A tryptophan in a loop, just past two acidic residues and a proline, is the most distinctive residue of this site on aminopeptidase N from Gammaproteobacteria. The neighbouring strands present a patch of valines edged by charged side chains.

Target sequence: MTQQPQAKYRHDYRAPDYQITDIDLTFDLDAQKTVVTAVSQAVRHGASDVPLRLNGEDLKLVSVYINDEPWTAWKEEEGALVISNLPERFTLKIVNEISPAANTALEGLYQSGDALCTQCEAEGFRHITYYLDRPDVLARFTTKNYYR

Starting antibody Fv: VH: DVQLQESGPSLVKPSQTLSLTCSVTGDVNPKDPWSWIRKFPGNRLEYMGYVAYYGETYYNPSLKSRISITRDTSKNQYYLDLNSVTTEDTATYYCANGGLDYWGQGTLVTVSA VL: DIVLTQSPATLSVTPGNSVSLSCRASQSIGTNLHWYQQKSHESPRLLIKFASQSVSGIPSRFSGSGSGTDFTLSINSVETEDFGMYFCQQKNNAPRTFGGGTKLEIK

Folding the sequences together gives this model.
Amino acid sequence: MTQQPQAKYRHDYRAPDYQITDIDLTFDLDAQKTVVTAVSQAVRHGASDVPLRLNGEDLKLVSVYINDEPWTAWKEEEGALVISNLPERFTLKIVNEISPAANTALEGLYQSGDALCTQCEAEGFRHITYYLDRPDVLARFTTKNYYR
Amino acid sequence: DVQLQESGPSLVKPSQTLSLTCSVTGDVNPKDPWSWIRKFPGNRLEYMGYVAYYGETYYNPSLKSRISITRDTSKNQYYLDLNSVTTEDTATYYCANGGLDYWGQGTLVTVSA
Amino acid sequence: DIVLTQSPATLSVTPGNSVSLSCRASQSIGTNLHWYQQKSHESPRLLIKFASQSVSGIPSRFSGSGSGTDFTLSINSVETEDFGMYFCQQKNNAPRTFGGGTKLEIK
């Protein structure tokens, strides 16, 4: 799986409070329940009390880790995961479940016949993992797939 | 209400493997990772590591390859194996959830010839 | 590993008086510090999370403050059940580490 759909980062004196530079995705593929592990490198540019807000659609959160520590300072809101008390620089690991067979939006990962397909244009990655889906924030994606 | 209970031998000989079981009952988040912590004589606490819901582990580098933490989700049981023990591994061993807000009663394990 | 230094090692206090316990980190950990109490023959109990956040079921006489490298646990009007060991613990960087503890004892 590859992704480069995001707009070029624009110079903006109102720079985002967080930057995610690299995302490694690992998929434990199953048409009914795919487990997605996202490991991201992140930097906080904003004030220490500004939480990280990640977009997510039709995801079932399993766990959040910051710098390999199980993290509990988070909450789910409609369409978002909000994470607090973050260090200035950190590794973010999010484990969530998705159902490709139940995906009727045809964004992210979905089942088509006997195949599993991806479409992550525009806001498609929010259907795979909780992600900072802003046009002025660019990230490099790498993926690993495991079939079960 | 959540209850955690450590079980296993109270005496282990040097060079053997220390094996402990944590049994969990009550209204607990089944997706929470589970930790092992030990308290040495003299009140020094050491975080040993955790096992996550899908079996992923984190181990304190101080324990290197001597430690193994595993789980059996069907039994709500979590296991610690510590290989090649010495008298310096004598401690009270606790299991706890990932956030360390629920702790077991602790079990004293003595390593002695 | 991040080293947490607690002081004093022992603190003697007459019930009814207030005390402060110190925890200093070897590098900045933001507010990612928790305080635990351990009484004789008991397991550790979480008192304060994230430096200053209250925990359900903990008496309001316990409070926490600080950020970065210097943290304080305050106990207003110490009660006889408060005597025991107090530990700070950081979760900013793996592995999680604990301070050496402060023993709170009756004067």

The prefixes H: and L: mark the antibody's heavy and light chains, target residues have no prefix, and numbering is sequential along each chain. Structures and outcomes are all computed, not measured, and reflect how a prediction model rates each interface.

At the start, H:Lys31, H:Tyr53 and H:Tyr54 cover the valine patch, while H:Pro33 and H:Tyr50 rest against Pro70. The light chain surrounds Trp71 and hydrogen-bonds to Asn85. Each candidate is built from and compared with the template, the best design so far.

## Candidate 1

Editing H:tyrosine 54 to tryptophan and H:tyrosine 58 to phenylalanine gives a candidate that ranks far worse. H:Tyr54 lies across Val35, Val62 and Val95 and hydrogen-bonds to Glu97, while H:Tyr58 leans on Asp68. The candidate has no reliable pose, but a larger ring without the hydroxyl may fit the valines and Glu97 poorly.

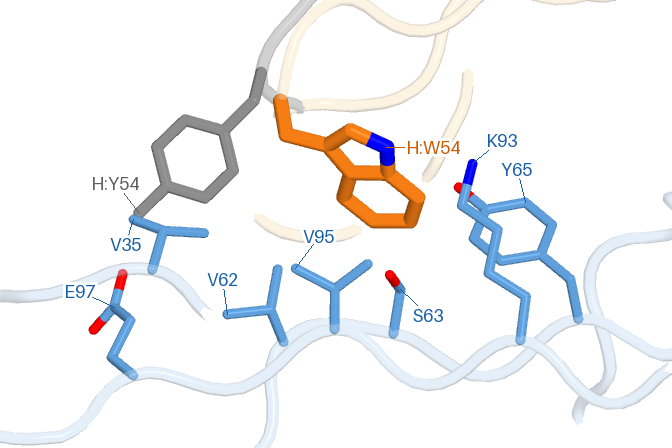
H:tyrosine 54 (gray) to tryptophan (orange), overlaid on the template pose, with target residues including Val35, Val62, Val95 and Glu97 in blue. Dashes in these pictures mark polar contacts in a single prediction; only those that persist from model to model count as bonds in the text.

## Candidate 2

With L:threonine 31 to serine and L:phenylalanine 50 to valine, the design underperforms badly in silico. In the template, L:Thr31 hydrogen-bonds to Asn85 and L:Phe50 covers Trp71, Ala73 and Asn85. Serine keeps a hydroxyl, whereas valine probably cannot span that surface, though the new contacts are too uncertain to tell.

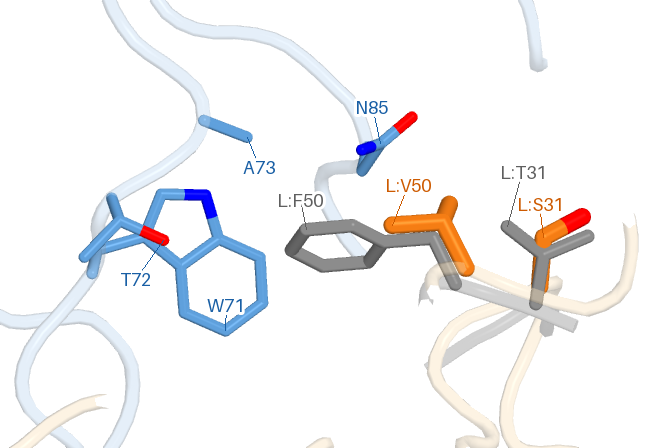
L:threonine 31 to serine and L:phenylalanine 50 to valine, beside Trp71, Ala73 and Asn85.

## Candidate 3

Together, H:tyrosine 50 to proline, H:alanine 52 to proline and L:phenylalanine 50 to methionine are predicted to destabilize the complex greatly. They remove the L:Phe50 ring and the tyrosine that contacts Tyr65, Pro70 and the Asp68 backbone. No dependable pose emerges, and two prolines may also distort CDR-H2.

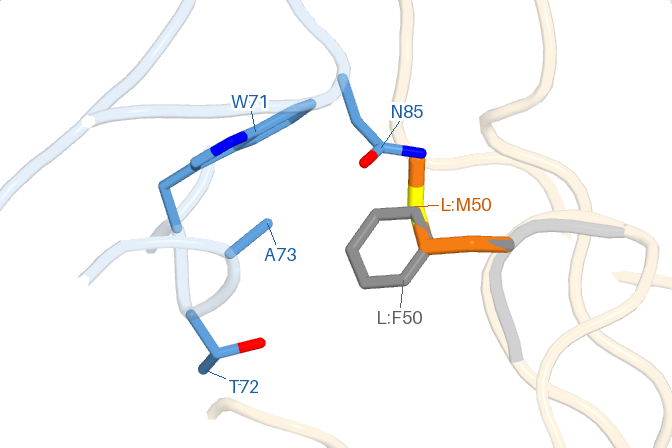
L:phenylalanine 50 to methionine, overlaid on the template pose near Trp71, Ala73 and Asn85.

## Candidate 4

The pairing of H:lysine 31 to threonine with H:tyrosine 54 to tryptophan is far inferior by the score. H:Lys31 touches Val62 and forms a salt bridge with Glu97, although it sits near the like-charged Lys60. The model cannot place this candidate confidently, perhaps because two partners of Glu97 change at once.

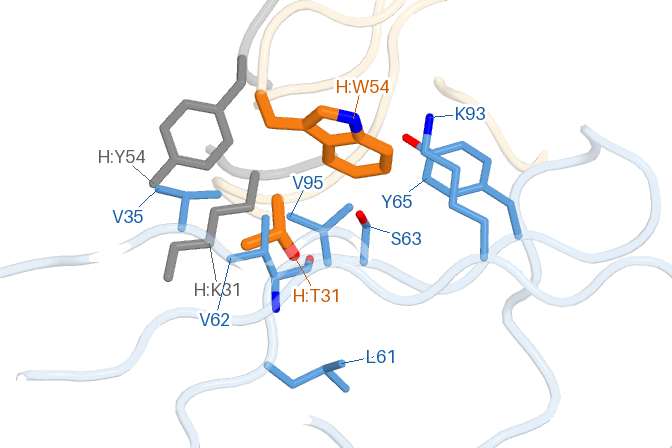
H:lysine 31 to threonine and H:tyrosine 54 to tryptophan, overlaid on the template pose near Val35, Val62 and Val95.

## Candidate 5

This candidate takes H:proline 33 to phenylalanine, H:alanine 52 to serine and H:glycine 98 to asparagine, and ranks much worse. H:Pro33 sits against Pro70, while H:Ala52 grazes Tyr65 and H:Gly98 grazes Pro70. Every replacement is larger, so crowding is plausible, but the binding geometry is unresolved.

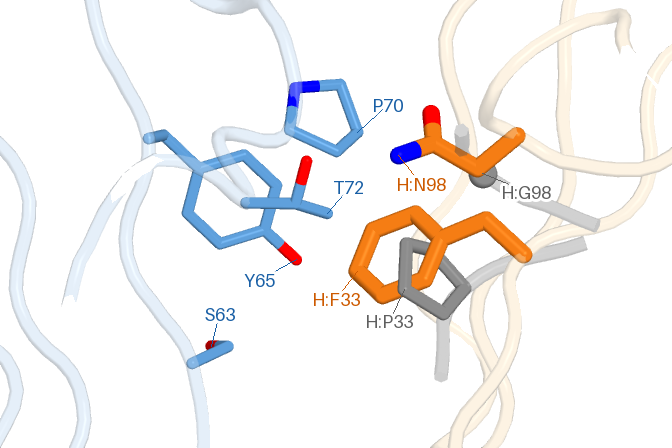
H:proline 33 to phenylalanine and H:glycine 98 to asparagine, beside Tyr65, Pro70 and Thr72.

## Candidate 6

Carrying H:tyrosine 50 to asparagine, L:lysine 91 to asparagine and L:asparagine 93 to tyrosine, this design outperforms the template in silico. H:Asn50 stays against Pro70 and hydrogen-bonds to Tyr65 instead of the Asp68 backbone. H:Ala52 now settles on Tyr65, suggesting that the shorter side chain permits a closer approach.

L:Asn91 only brushes Glu69 and Trp71, giving up the lysine's hydrogen bond to the Pro70 backbone, which L:Arg96 now makes. L:Tyr93 scarcely reaches Asn67. The comparison does not separate the three edits, and all pass into the new template.

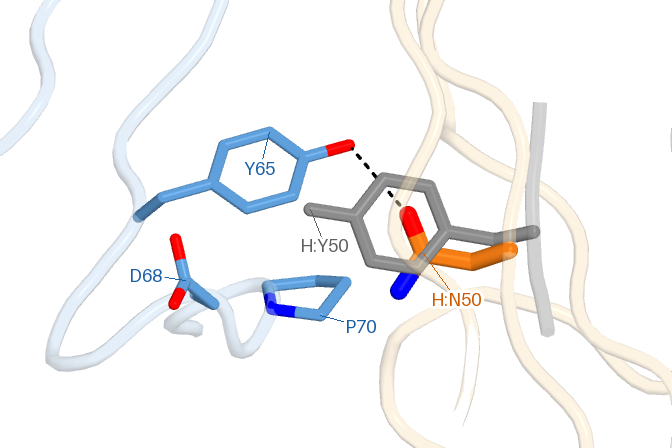
H:tyrosine 50 to asparagine, beside Tyr65, Asp68 and Pro70.

## Candidate 7

Changing H:proline 33 to tyrosine, L:threonine 31 to leucine and L:tyrosine 93 to glutamine is predicted to destabilize the complex severely. L:Tyr93 has little contact to lose. Leucine, however, cannot reproduce threonine's hydrogen bond to Asn85, and an aromatic ring may again crowd Pro70. Without a trustworthy pose, these explanations remain inferences.

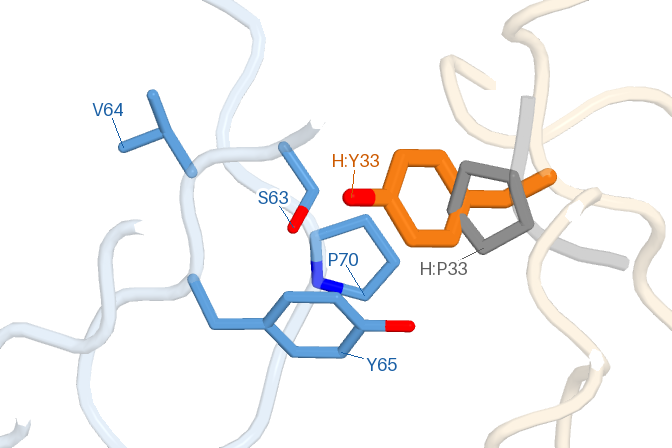
H:proline 33 to tyrosine, beside Ser63, Tyr65 and Pro70.

## Candidate 8

The edits H:tyrosine 58 to tryptophan, H:glycine 98 to valine and L:asparagine 92 to aspartate leave the design far inferior by the score. L:Asn92 rests on Pro87 and makes a backbone hydrogen bond with Asn67. The new arrangement is uncertain, but negative charge near an acidic loop could be costly, as could extra bulk beside Asp68 and Pro70.

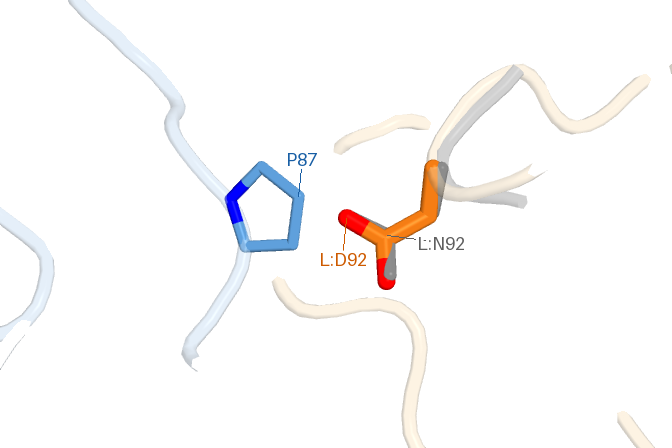
L:asparagine 92 to aspartate, overlaid on the template pose near Pro87.

## Candidate 9

With H:tyrosine 58 to arginine and L:asparagine 91 to leucine, the candidate ranks far worse. Arginine might seem a natural partner for Asp68, where the tyrosine rests, and leucine for Trp71, which the asparagine brushes. No convincing pose forms, however, and the contacts do not explain the loss.

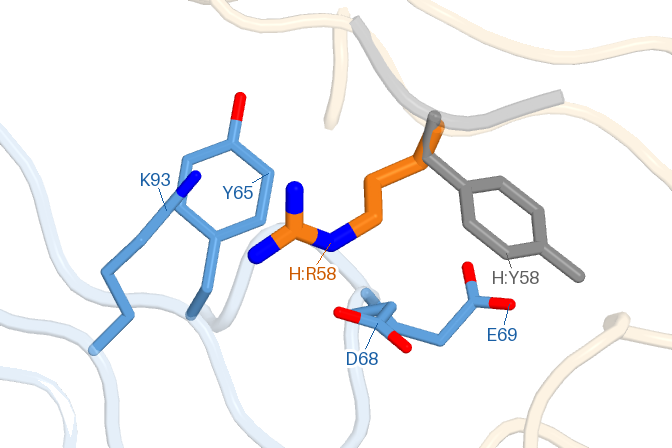
H:tyrosine 58 to arginine, overlaid on the template pose near Asp68, Glu69 and Lys93.

## Candidate 10

A design combining H:tyrosine 54 to threonine, L:threonine 31 to leucine and L:asparagine 92 to arginine strongly underperforms in silico. Its contacts cannot be assigned reliably. Threonine is probably too short to cover the valines and reach Glu97, and the light-chain edits may disturb the contacts with Asn85 and Pro87.

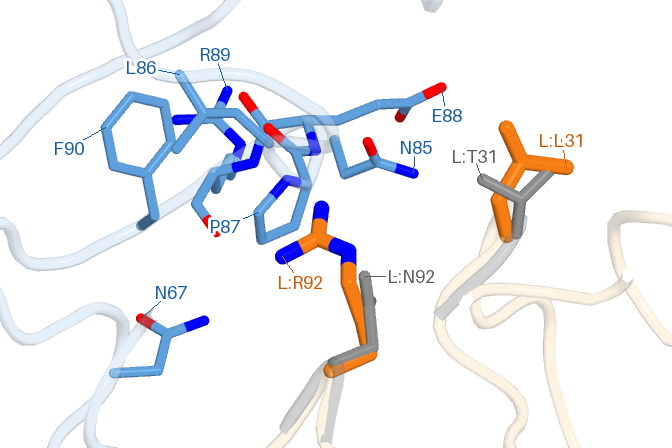
L:threonine 31 to leucine and L:asparagine 92 to arginine, overlaid on the template pose near Asn67, Asn85 and Pro87.

## Candidate 11

Taking L:phenylalanine 50 to asparagine, L:asparagine 92 to glutamate and L:proline 95 to asparagine is predicted to destabilize the complex greatly. The ring on Ala73 and Asn85 disappears, and an acid replaces the amide at Pro87. L:Pro95 hardly meets Glu69 but may hold CDR-L3 in shape. The pose is too doubtful to distinguish these effects.

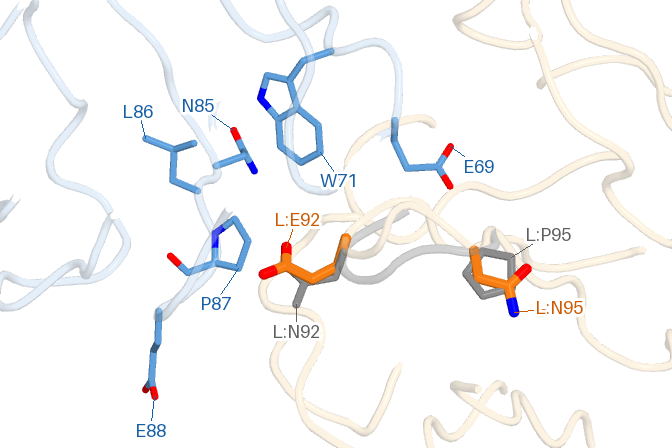
L:asparagine 92 to glutamate and L:proline 95 to asparagine, overlaid on the template pose near Glu69, Pro87 and Glu88.

## Candidate 12

Here H:alanine 52 to proline joins L:proline 95 to methionine, and the result is much inferior by the score. In the template, H:Ala52 lies on Tyr65 and L:Pro95 is marginal to the interface. Adding one proline and removing another could reshape both loops, although the model offers no firm pose.

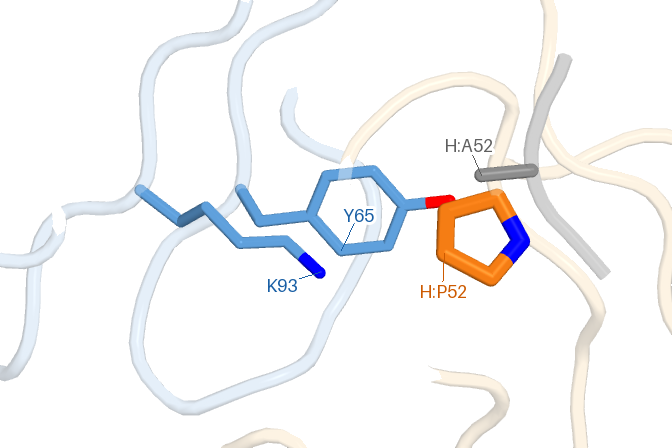
H:alanine 52 to proline, overlaid on the template pose near Tyr65 and Lys93.

## Candidate 13

After reverting H:asparagine 50 to tyrosine and L:asparagine 91 to lysine, the design ranks far worse. It loses the amide that hydrogen-bonds to Tyr65 and no longer docks convincingly. Only L:Tyr93 distinguishes it from the start, so that edit alone seems insufficient, and candidate 6 probably depends on one or both asparagines.

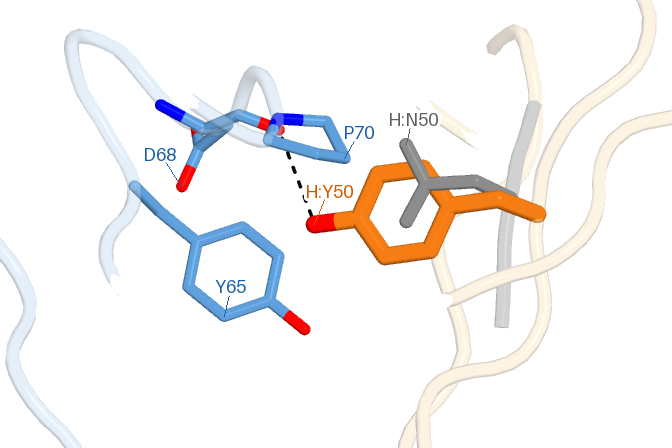
H:asparagine 50 to tyrosine, beside Tyr65, Asp68 and Pro70.

## Candidate 14

Editing H:lysine 31 to tyrosine and L:arginine 96 to serine is predicted to stabilize the complex. In the template, H:Lys31 only leans on Val62. H:Tyr31 keeps that contact, lies along Lys60 and hydrogen-bonds to both Lys60 and Glu97. A neutral hydroxyl that can donate and accept plausibly suits these opposite charges better than a cation does.

L:Ser96 keeps the backbone hydrogen bond with Glu69 but gives up arginine's salt bridge and packing there, along with its bond to Pro70. Meanwhile L:Asn91 closes on Glu69 and L:Ala94 on Asp68, which may compensate. Neither edit is tested alone, and both enter the template.

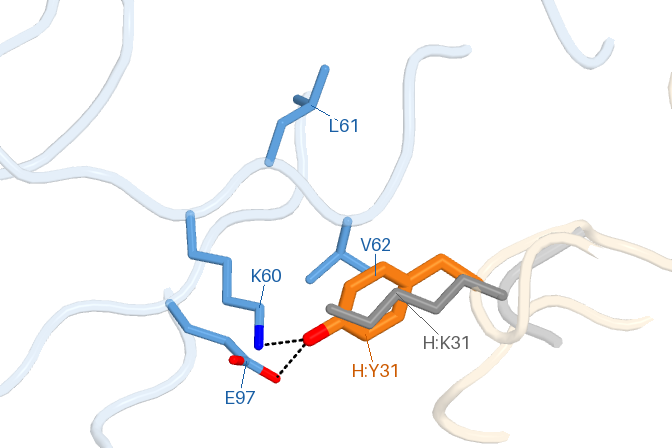
H:lysine 31 to tyrosine, beside Lys60, Val62 and Glu97.

## Candidate 15

With H:asparagine 50 to aspartate, H:tyrosine 58 to serine and L:asparagine 91 to phenylalanine, the candidate underperforms in silico. H:Asp50 preserves the contacts with Tyr65 and Pro70, H:Ser58 trades packing on Asp68 for a hydrogen bond to its backbone, and L:Phe91 reaches Trp71 as well as Glu69. However, L:Ala94 loses contact with Asp68 and Glu69. Lost packing, or added negative charge near these acids, may outweigh the gains.

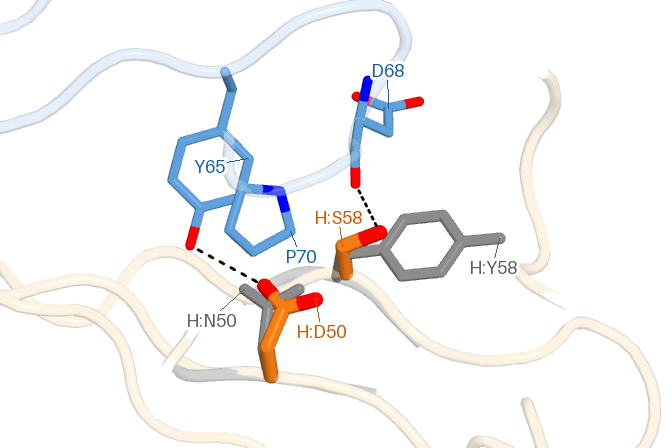
H:asparagine 50 to aspartate and H:tyrosine 58 to serine, beside Tyr65, Asp68 and Pro70.

## What the predictions favor

Candidate 14 is the best design overall. It ranks far better than the start, with a moderately confident predicted interface, and carries H:Tyr31, H:Asn50, L:Asn91, L:Tyr93 and L:Ser96.

Final sequence: VH: DVQLQESGPSLVKPSQTLSLTCSVTGDVNPYDPWSWIRKFPGNRLEYMGNVAYYGETYYNPSLKSRISITRDTSKNQYYLDLNSVTTEDTATYYCANGGLDYWGQGTLVTVSA VL: DIVLTQSPATLSVTPGNSVSLSCRASQSIGTNLHWYQQKSHESPRLLIKFASQSVSGIPSRFSGSGSGTDFTLSINSVETEDFGMYFCQQNNYAPSTFGGGTKLEIK

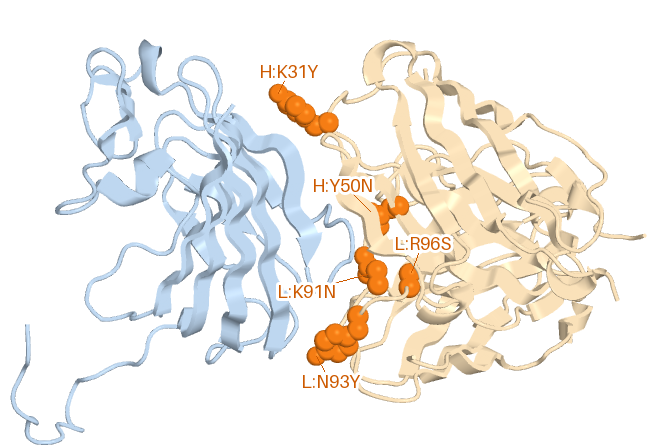
The final complex, with the target pale blue, the binder pale orange and the side chains that differ from the start as orange spheres.

On the strands, the predictions favor tyrosines at H:31 and H:54, whose rings cover valine side chains while their hydroxyls can reach the charged rim. The unedited H:Tyr53 adds cover on Val62, and H:Glu56 forms a salt bridge with Lys93. Around Tyr65 and Pro70, the preference is for compact, neutral residues: H:Pro33, H:Asn50 and H:Ala52.

Along the acidic loop, the best model relies on packing from H:Tyr58, L:Asn91 and L:Ala94 and on backbone hydrogen bonds from L:Asn92 and L:Ser96, so a salt bridge to Glu69 appears dispensable. Near Trp71 and Asn85, it keeps the small polar L:Thr31 and L:Asn32 and the aromatic L:Phe50.

The predictions disfavor designs that replace the rings at H:54, H:58 or L:50, enlarge H:33 or H:98, add proline to CDR-H2, remove L:Pro95 or put a charge at L:92. All these cautions come from combined edits, so each is provisional for its own position.